Mutating a nanobody against RelE

The target is the bacterial translation repressor RelE: MSYTVVLTNPAKKQIRKLPRSVQEQIIFMLEGLSEDPRPYHSTKLVGHQTAWRIKVGQYRVIYDIFDAELVVSVVRAAHRREVYR

The starting nanobody is: QVQLVESGGGLVQAGGSLRLACIASGRPVNIYNVAWFRQAPGKEREFVAAISGYLDRTYYGESVKGRFTISRDNAKNTVYLQMNRLKPEDTAVYFCAAGLGGLDGLDRPENYRFWGQGTQVTVSS

Structure prediction before any mutation:
């Protein structure tokens, strides 16, 4: 059974502002998260219970994994210099 | 795989409104690019509107822009087409279609793998 991947409204707005090719790379990566929310190249964020990060070029996508619900919630996507501000 | 069922078609007077629903089952609708196409007898299939998977970006054919609105309700697993200010020229069978992929060519029927059976919309003058 796969995970349902959803985006918060802020994450949608952030992704829509990115270059078109990055948007497409992020969409492709989200499809992969539905099958495996913790791929080998993802990183659990220190100090957070559910938050993970994945790199897409110069950009970072932050998401929460809710295993009980089988949900991945994408909460932030931004350039690496901005993602933690 | 995802199965699509259209509903909400019917007969309406010119100037009226109608809301079509594309009800998805089997898979969450939010992952798909979903589009409406229409075809009148003797005419080519025409792109009406699309909503992209995940990002909910919307696209409209020139003939319906400003009159029709596409939207998605993930809780009901449904995509809607609100059709306002209907004209006799809007008379057609309306098809809902779903496909995976990127953001290019959402107006192209060949980019959609899954199709509903269609619902008739008839606009009388």
């Amino acid at each position: 059974m796969s995970y349902t991947v959803v985006l918060t409204n802020p994450a949608k707005k952030q992704i829509r502002k990115l270059p078109r090719s990055v948007q497409e790379q992020i969409i492709f990566m989200l499809e992969g998260l539905s099958e495996d929310p913790r791929p080998y190249h993802s990183t659990k964020l220190v100090g957070h219970q559910t938050a993970w990060r994945i790199k897409v070029g110069q950009y970072r996508v932050i998401y929460d994994i809710f295993d009980a619900e089988l949900v991945v919630s994408v909460v932030r996507a931004a350039h690496r210099r901005e993602v933690y501000r | 795989q995802v199965q699509l069922v259209e509903s909400g078609g019917g007969l309406v007077q010119a100037g009226g409104s109608l809301r079509l629903a594309c009800i998805a089952s089997g898979r969450p609708v939010n992952i798909y690019n979903v589009a409406w196409f229409r075809q009148a007898p003797g005419k080519e299939r025409e792109f009406v509107a699309a909503i992209s998977g995940y990002l909910d970006r919307t696209y409209y054919g020139e003939s319906v822009k400003g009159r029709f609105t596409i939207s998605r309700d993930n809780a009901k697993n449904t995509v809607y087409l609100q059709m306002n200010r209907l004209k006799p020229e809007d008379t057609a069978v309306y098809f809902c279609a779903a496909g995976l992929g990127g953001l290019d060519g959402l107006d192209r029927p060949e980019n959609y793998r899954f199709w509903g059976q269609g619902t008739q919309v008839t606009v009388s003058s």

The site combines strand residues Val5, Val6 and Leu7 of RelE with helical residues Lys12, Ile15, Arg16, Arg20, Gln23, Glu24, Ile27, Leu30 and Glu31. All structures and binding effects here are model predictions, and experiments might show otherwise.

Each step mutates the template, meaning the best design so far. Mutated positions always belong to the nanobody, numbered sequentially rather than by an antibody scheme, and the residues they contact belong to RelE.

1. Asn30 in CDR1 hydrogen-bonds to the backbone of RelE's Val5. Leu55 in CDR2 packs against Ile15 and Ile27, with a backbone hydrogen bond to Arg16, and Gly102 in CDR3 has no steady partner. What do p.Asn30Ser, p.Leu55Ile and p.Gly102Glu do together? Predicted binding is weaker, so the template stays. The model cannot place this variant reliably, leaving no contacts to show which mutation is responsible.

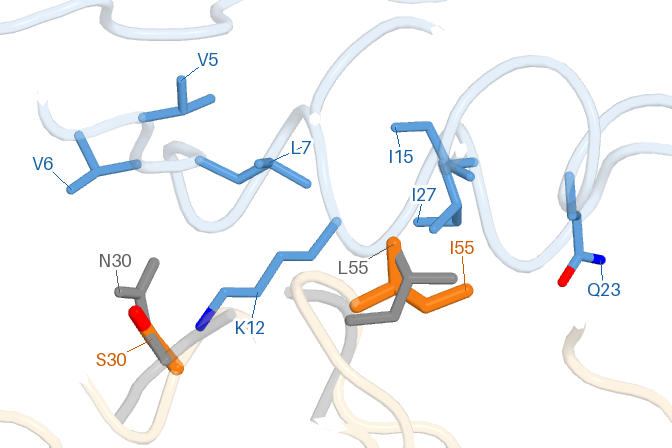
Close-up of p.Leu55Ile and p.Asn30Ser near RelE's Val5, Ile15 and Ile27, with old side chains gray, new ones orange and target residues blue. In every panel, a dashed line is a polar contact in that particular model; the text follows the consensus of the predictions, so the two can differ.

2. What does p.Leu55Ile do alone, at the position facing RelE's Ile15, Arg16 and Ile27? It gives a better predicted binder, which becomes the template. Ile55 keeps leucine's contacts and adds packing against Arg16 and Gln23. Branching closer to the backbone probably fits this surface more snugly.

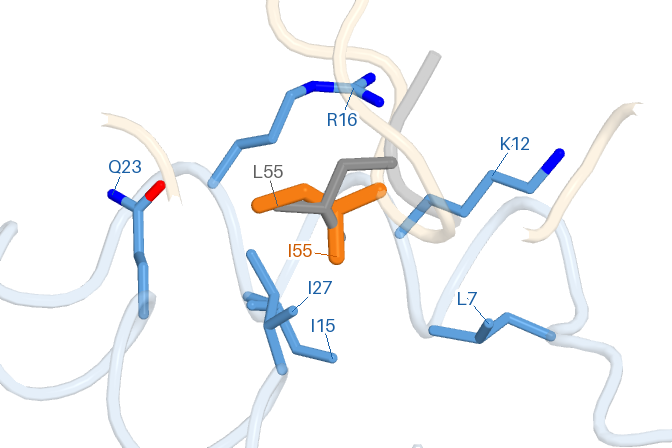
p.Leu55Ile beside RelE's Ile15, Arg16, Gln23 and Ile27.

3. Ile55 rests on RelE's Ile15, Arg16, Gln23 and Ile27, while Tyr59 grazes Arg20. How does p.Ile55Ser with p.Tyr59Phe fare? The pair is predicted to be severely damaging and is dropped. No dependable binding arrangement emerges. Small, polar serine would leave hydrophobic surface uncovered, making it the likelier cause, though it is not tested alone.

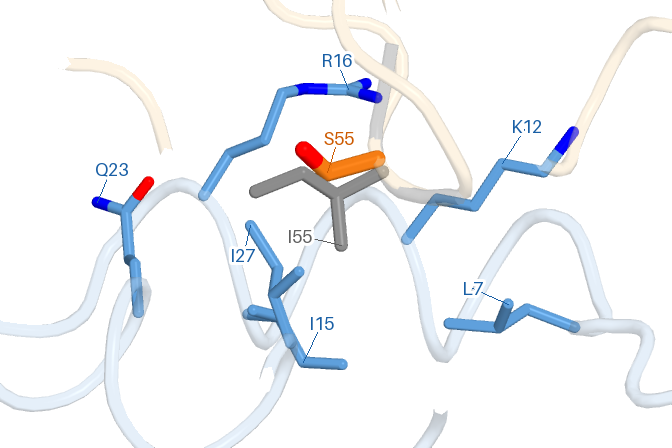
p.Ile55Ser laid onto the template's pose, near RelE's Ile15, Arg16 and Ile27.

4. Leu103 packs against RelE's Arg20, Glu24 and Ile27 and makes a backbone hydrogen bond to Glu24, whose negative charge lies near Asp104. What follows from p.Leu103Phe and p.Asp104Asn? By the model, the variant is less likely to bind, and the template stands. Asn104 removes the like-charge pairing, but Phe103 trades Arg20 for Gln23 and loses the hydrogen bond. The ring may displace the loop enough to outweigh any electrostatic relief.

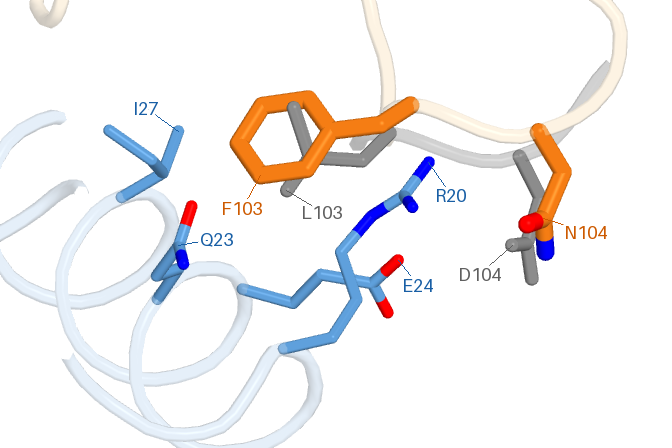
p.Leu103Phe and p.Asp104Asn beside RelE's Arg20, Gln23, Glu24 and Ile27.

5. Ile55 touches both the hydrophobic Ile15 and the positive Arg16 of RelE. What is the effect of p.Ile55Glu? Predicted binding is far weaker, and isoleucine stays. The model finds no convincing placement. Burying a carboxylate against Ile15 and Ile27 probably costs more than attraction to Arg16 could repay.

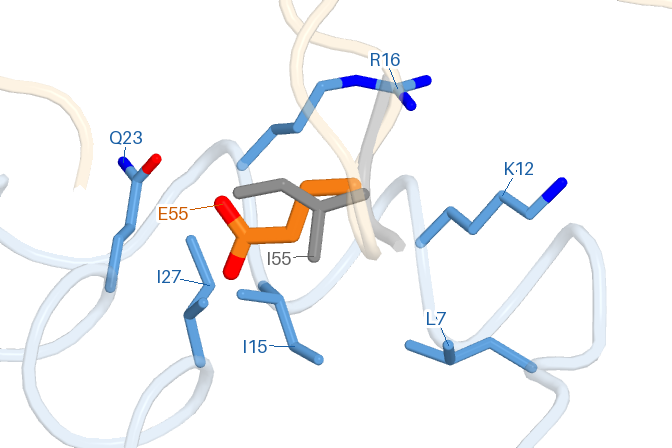
p.Ile55Glu laid onto the template's pose, near RelE's Ile15, Arg16 and Ile27.

6. Arg57 hydrogen-bonds to RelE's Gln23, packs on Arg16 and lies near Arg20, while Asp104 sits close to Glu24. What happens with p.Arg57Thr and p.Asp104Ser? The pair is predicted to be advantageous and is carried forward. Thr57 only brushes Arg16, Ser104 only brushes Arg20 and Glu24, and Ile55 leaves Gln23. Relief from like charges plausibly outweighs the lost contacts, although this step cannot divide the credit.

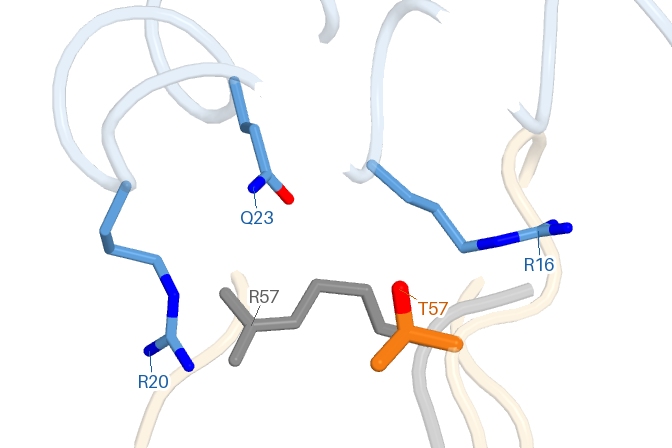
p.Arg57Thr beside RelE's Arg16, Arg20 and Gln23.

7. Neither Gly53 nor Asp107 contacts RelE consistently. What do p.Gly53Arg and p.Asp107Gly bring? Predicted binding is stronger, and both join the template. Arg53 packs on RelE's Ile27 and forms a salt bridge with Glu31, while the nanobody's Tyr54 stops packing on Glu31. Gly107 has no steady contact. Arginine seems well suited here, laying its hydrocarbon stem on a hydrophobic residue and its charged tip on an acid.

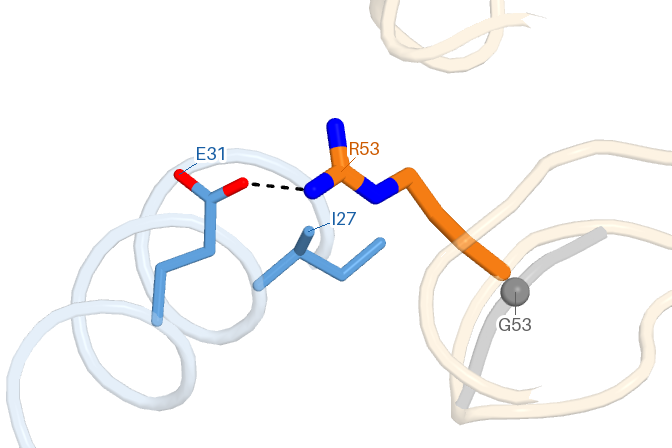
p.Gly53Arg beside RelE's Ile27 and Glu31.

8. Ile31 and Gly99 lack steady partners, and Gly102 skims RelE's Glu24. How does the design respond to p.Ile31Arg, p.Gly99Ser and p.Gly102Lys? It is a better predicted binder, so all three are kept. The nanobody's Arg31 forms a salt bridge with RelE's Glu31, on which Tyr54 packs again. Lys102 packs against Glu24, while Ser99 still has no steady partner. Positive charge facing these acids is a reasonable explanation, but no single mutation can claim the gain.

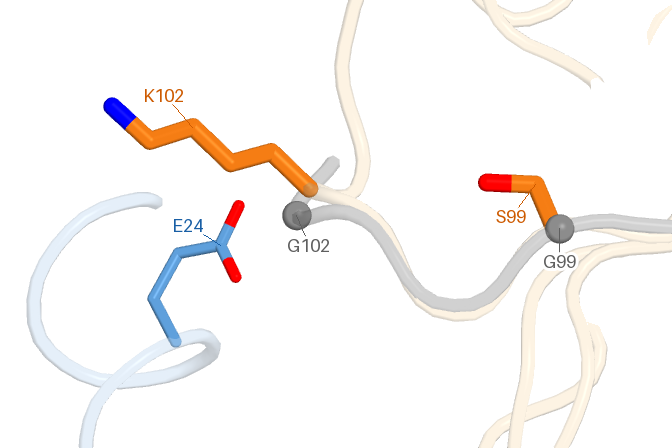
p.Gly102Lys and p.Gly99Ser, with RelE's Glu24.

9. Arg53 covers RelE's Ile27 and shares Glu31 with the nanobody's Arg31. What does the reversal p.Arg53Gly do? Predicted binding is weaker, so arginine remains. Gly53 hardly reaches Ile27 and cannot form the salt bridge. Arg31 gains packing on Glu31, but the nanobody's Asp56 and Lys102 lose theirs on Lys12 and Glu24, respectively. This isolates Arg53 as a contributor and suggests that it helped in step 7.

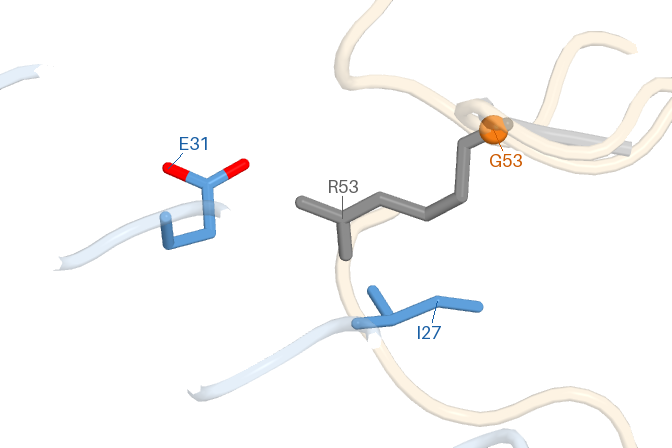
p.Arg53Gly beside RelE's Ile27 and Glu31.

10. In this template, Ile55 packs on RelE's Ile15 and Arg16, with its backbone hydrogen bond to Arg16. How does p.Ile55Trp compare? The variant is far less likely to bind, by the model, and is set aside. Its position on RelE is uncertain. Tryptophan is hydrophobic but probably too bulky, so size appears to matter here as well as polarity.

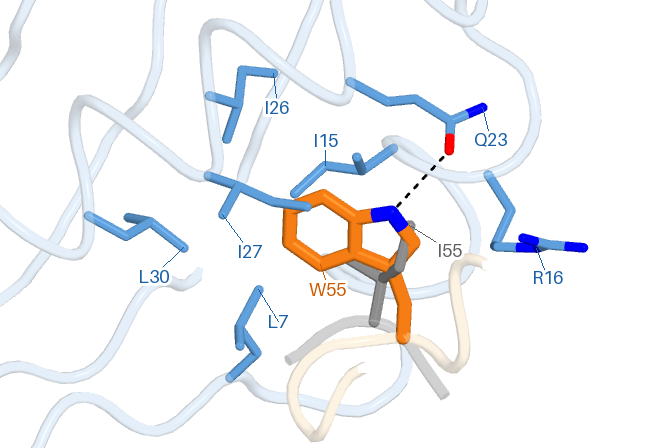
p.Ile55Trp among RelE's Leu7, Ile15, Ile26 and Ile27.

11. Asn30 bonds to the backbone of RelE's Val5, Arg31 and Arg53 both pair with Glu31, and Arg53 also covers Ile27. What comes of p.Asn30Ser, p.Arg31Ser and p.Arg53Phe? This is a much poorer predicted binder, and the template is unchanged. The model settles on no trustworthy complex. Neither serine nor phenylalanine can form a salt bridge, so losing both positive partners of Glu31 is a plausible cause.

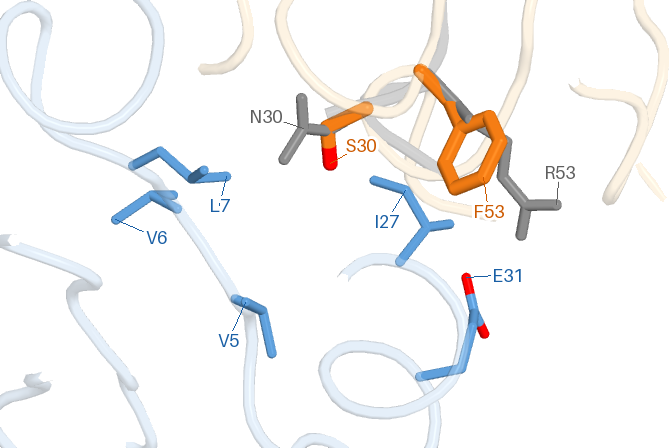
p.Arg53Phe and p.Asn30Ser laid onto the template's pose, near RelE's Val5, Ile27 and Glu31.

12. Asn30 bonds to RelE's Val5, Ile55 packs on Ile15 and Arg16, and Leu103 packs on Arg20, Gln23 and Glu24. What do p.Asn30Pro, p.Ile55Val and p.Leu103Ile do? Together they are predicted to be highly damaging, and none is kept. Pro30, which cannot donate a hydrogen bond, only grazes Val5. Val55 and Ile103 keep their backbone bonds but lose packing on Arg16 and Gln23, respectively, and Tyr54 loses its packing on Glu31. These losses may add up.

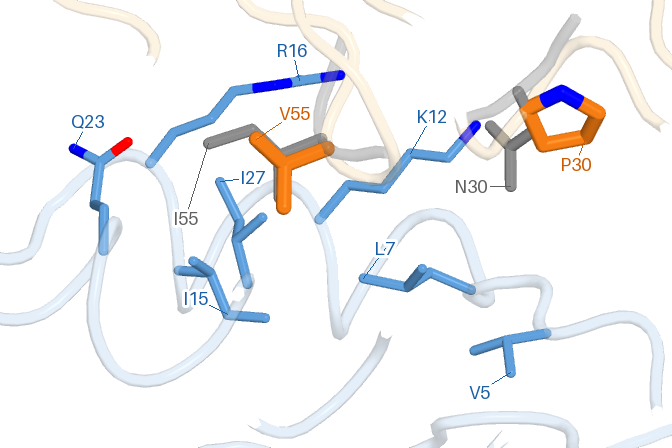
p.Ile55Val and p.Asn30Pro near RelE's Val5, Ile15 and Arg16.

13. Ser104 lightly touches RelE's Arg20 and Glu24. What happens when p.Ser104Asp restores the original residue? The mutation is predicted to be tolerated, with about the same result, and serine stays. Asp104 forms a salt bridge with Arg20, and Arg53 adds packing on Glu31. An exposed ion pair may barely repay the water it displaces. This hints that p.Arg57Thr mattered more in step 6, though the template has since changed.

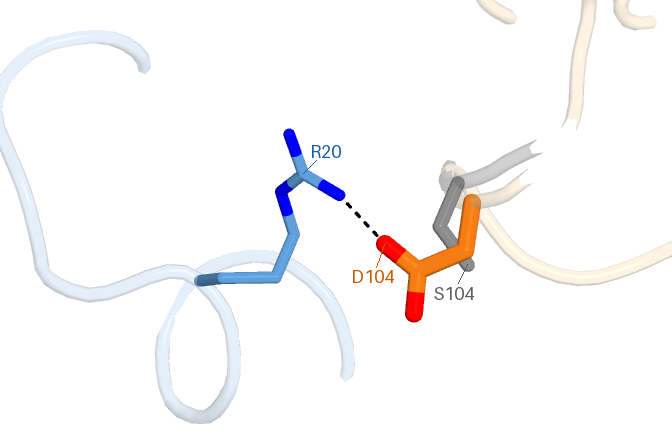
p.Ser104Asp beside RelE's Arg20.

14. Tyr54 spans RelE's Val5, Leu7, Ile27, Leu30 and Glu31, and hydrogen-bonds to Glu31. What is the result of p.Tyr54Met? Predicted binding is weaker, and tyrosine is retained. Met54 reaches the same hydrophobic residues but loses both interactions with Glu31. Ile55 gains Ile27 while Leu103 loses Gln23. A flexible chain probably cannot replace a broad ring with a hydrogen-bonding tip.

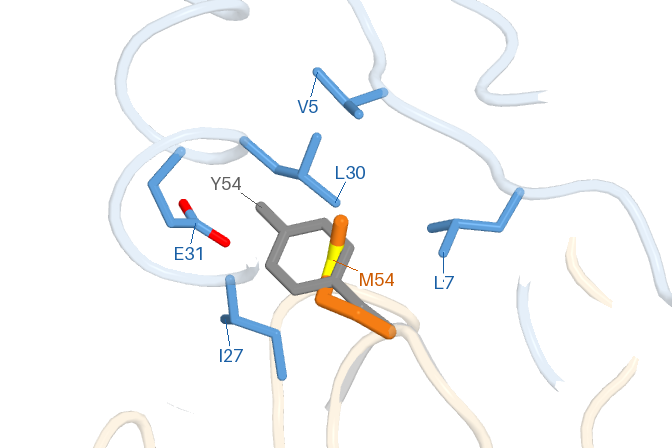
p.Tyr54Met among RelE's Val5, Leu7, Ile27, Leu30 and Glu31.

15. Asn30 hydrogen-bonds to the backbone of RelE's Val5. What does p.Asn30Ser do by itself? Predicted binding is essentially unchanged, and the template keeps asparagine. Ser30 makes the same bond, while the nanobody's Pro28 and Asn74 gain packing on Thr4 and Val6, respectively. Either small polar residue seems adequate, which points toward the other mutations in step 11 and, less directly, toward p.Gly102Glu in step 1.

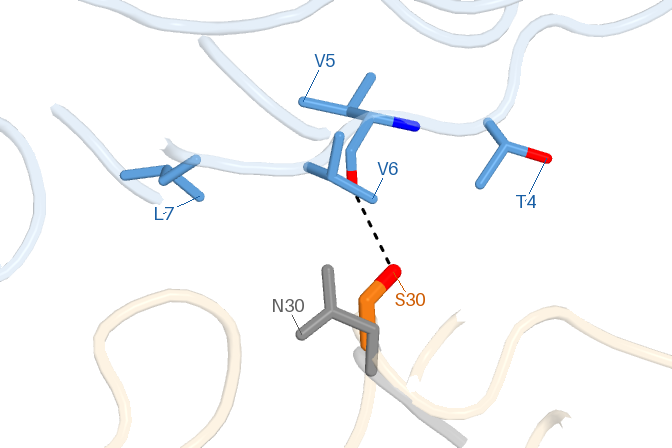
p.Asn30Ser beside RelE's Thr4, Val5, Val6 and Leu7.

16. Arg31 pairs with RelE's Glu31, and Leu103 lies against Arg20, Gln23 and Glu24. How do p.Arg31His and p.Leu103Asn fare? They give a poorer predicted binder and are not adopted. His31 exchanges the salt bridge for packing on Val5 and a hydrogen bond to its backbone. Asn103 retains only the backbone bond to Glu24, and Tyr54 stops packing on Glu31. New contacts, including Pro28 on Thr4 and Ile55 on Ile27, apparently fail to compensate.

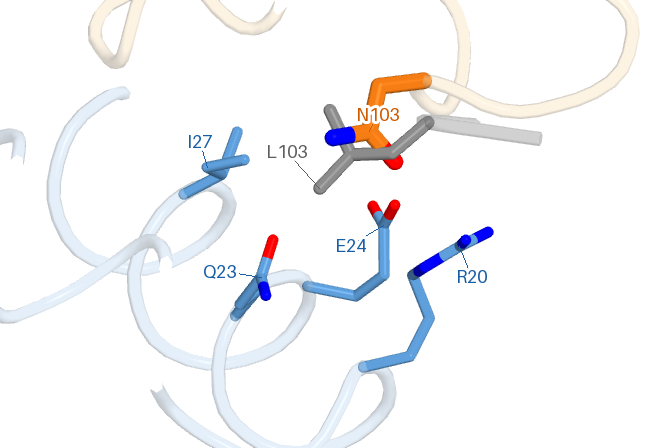
p.Leu103Asn beside RelE's Arg20, Gln23, Glu24 and Ile27.

17. With Arg31 bridging to RelE's Glu31 and Ser104 skimming Arg20 and Glu24, what do p.Arg31Tyr and p.Ser104Gln do? Predicted binding is much weaker, so the template holds. Tyr31 hydrogen-bonds to Ser34 and the backbone of Tyr3, and Gln104 packs on Arg20. However, the salt bridge disappears, Tyr54 loses its hydrogen bond to Glu31, and Leu103 loses its Arg20 packing and Glu24 bond. The new contacts may pull the loops out of position.

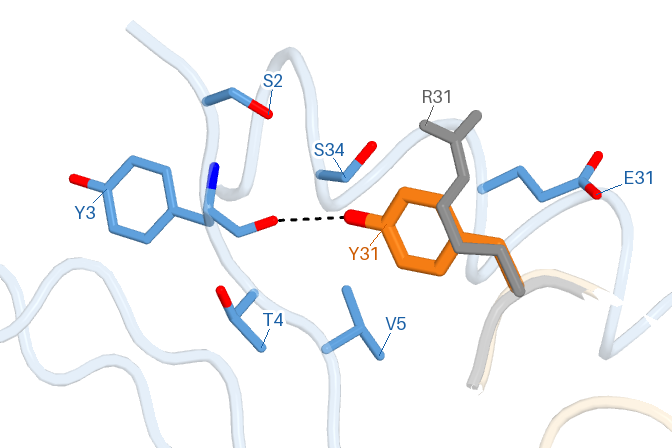
p.Arg31Tyr near RelE's Tyr3, Glu31 and Ser34.

18. Val29 has no steady contact, Tyr54 covers RelE's hydrophobic patch and bonds to Glu31, and Lys102 rests on Glu24. What follows from p.Val29Ile, p.Tyr54Phe and p.Lys102Glu? The combination is predicted to be damaging and is discarded. Ile29 remains without a partner, and Ile55 gains Ile27. Phe54 preserves the packing but lacks the hydrogen bond, while Glu102 presses a negative charge against Glu24. Either could explain the decline, and similar repulsion may have operated in step 1.

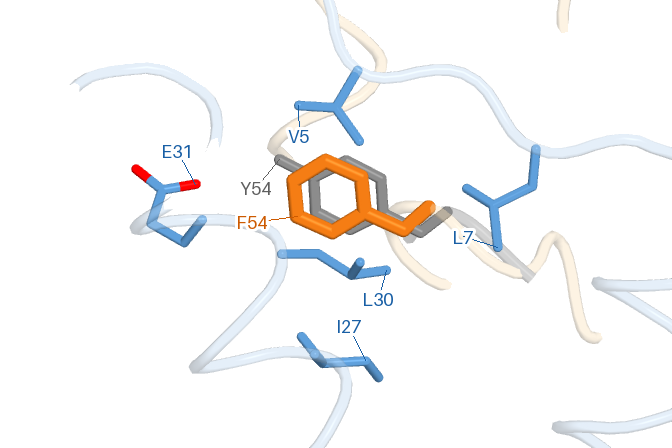
p.Tyr54Phe among RelE's Val5, Leu7, Ile27, Leu30 and Glu31.

19. Tyr54 packs on the patch around RelE's Leu30 and bonds to Glu31, while Thr57 just reaches Arg16. What do p.Tyr54Phe and p.Thr57Asp do together? The model rates the variant less likely to bind, and the template stays. Asp57 packs on Arg16 without a salt bridge. Phe54 loses the Glu31 hydrogen bond and the Ile27 contact, which Ile55 picks up. The missing hydroxyl is a common thread with steps 14 and 18, although phenylalanine is never tested alone.

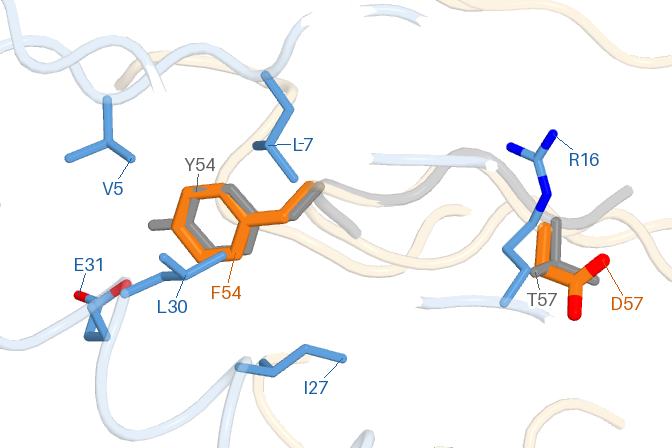
p.Tyr54Phe and p.Thr57Asp near RelE's Arg16, Ile27, Leu30 and Glu31.

The best design overall comes from step 8 and carries p.Ile31Arg, p.Gly53Arg, p.Leu55Ile, p.Arg57Thr, p.Gly99Ser, p.Gly102Lys, p.Asp104Ser and p.Asp107Gly. It is a far better predicted binder than the starting nanobody, with a confidently modelled interface.

Its sequence is: QVQLVESGGGLVQAGGSLRLACIASGRPVNRYNVAWFRQAPGKEREFVAAISRYIDTTYYGESVKGRFTISRDNAKNTVYLQMNRLKPEDTAVYFCAASLGKLSGLGRPENYRFWGQGTQVTVSS

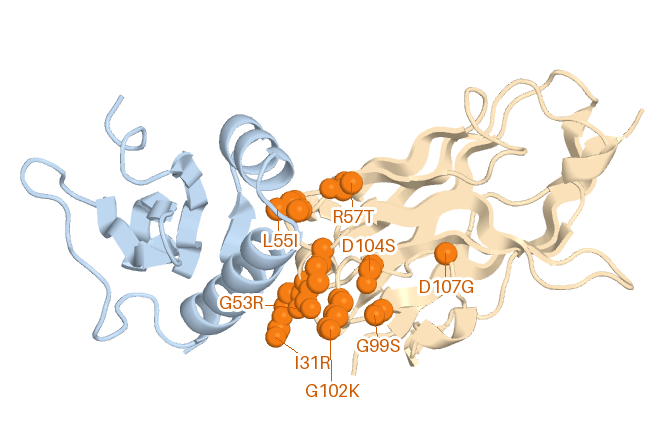
The whole final complex, with RelE pale blue, the nanobody pale orange and side chains that differ from the start as orange spheres.

The predictions favor a hydrophobic center in CDR2. The nanobody's Tyr54 covers RelE's Val5, Leu7, Ile27 and Leu30 while bonding to Glu31, and position 55 suits a medium-sized aliphatic residue against Ile15 and Arg16, with isoleucine best among those tried. In CDR3, Leu103 supplies packing and a backbone bond to Glu24.

Around this center, the model favors complementary charges: the nanobody's Arg53 and Arg31 against RelE's Glu31, Lys102 beside Glu24, and Asp56 against Lys12. Of these, only Arg53 is tested alone. Position 30 accepts asparagine or serine to bond with the backbone of Val5, and position 104 accepts serine or aspartate.

The predictions argue against an acidic or bulky residue at nanobody position 55 and against replacing Tyr54 or Arg53. More tentatively, since the evidence comes from combined mutations, they disfavor serine at 55, proline at 30, replacing Arg31 or Leu103, and like charges such as Arg57 near RelE's Arg20 or Glu102 near its Glu24.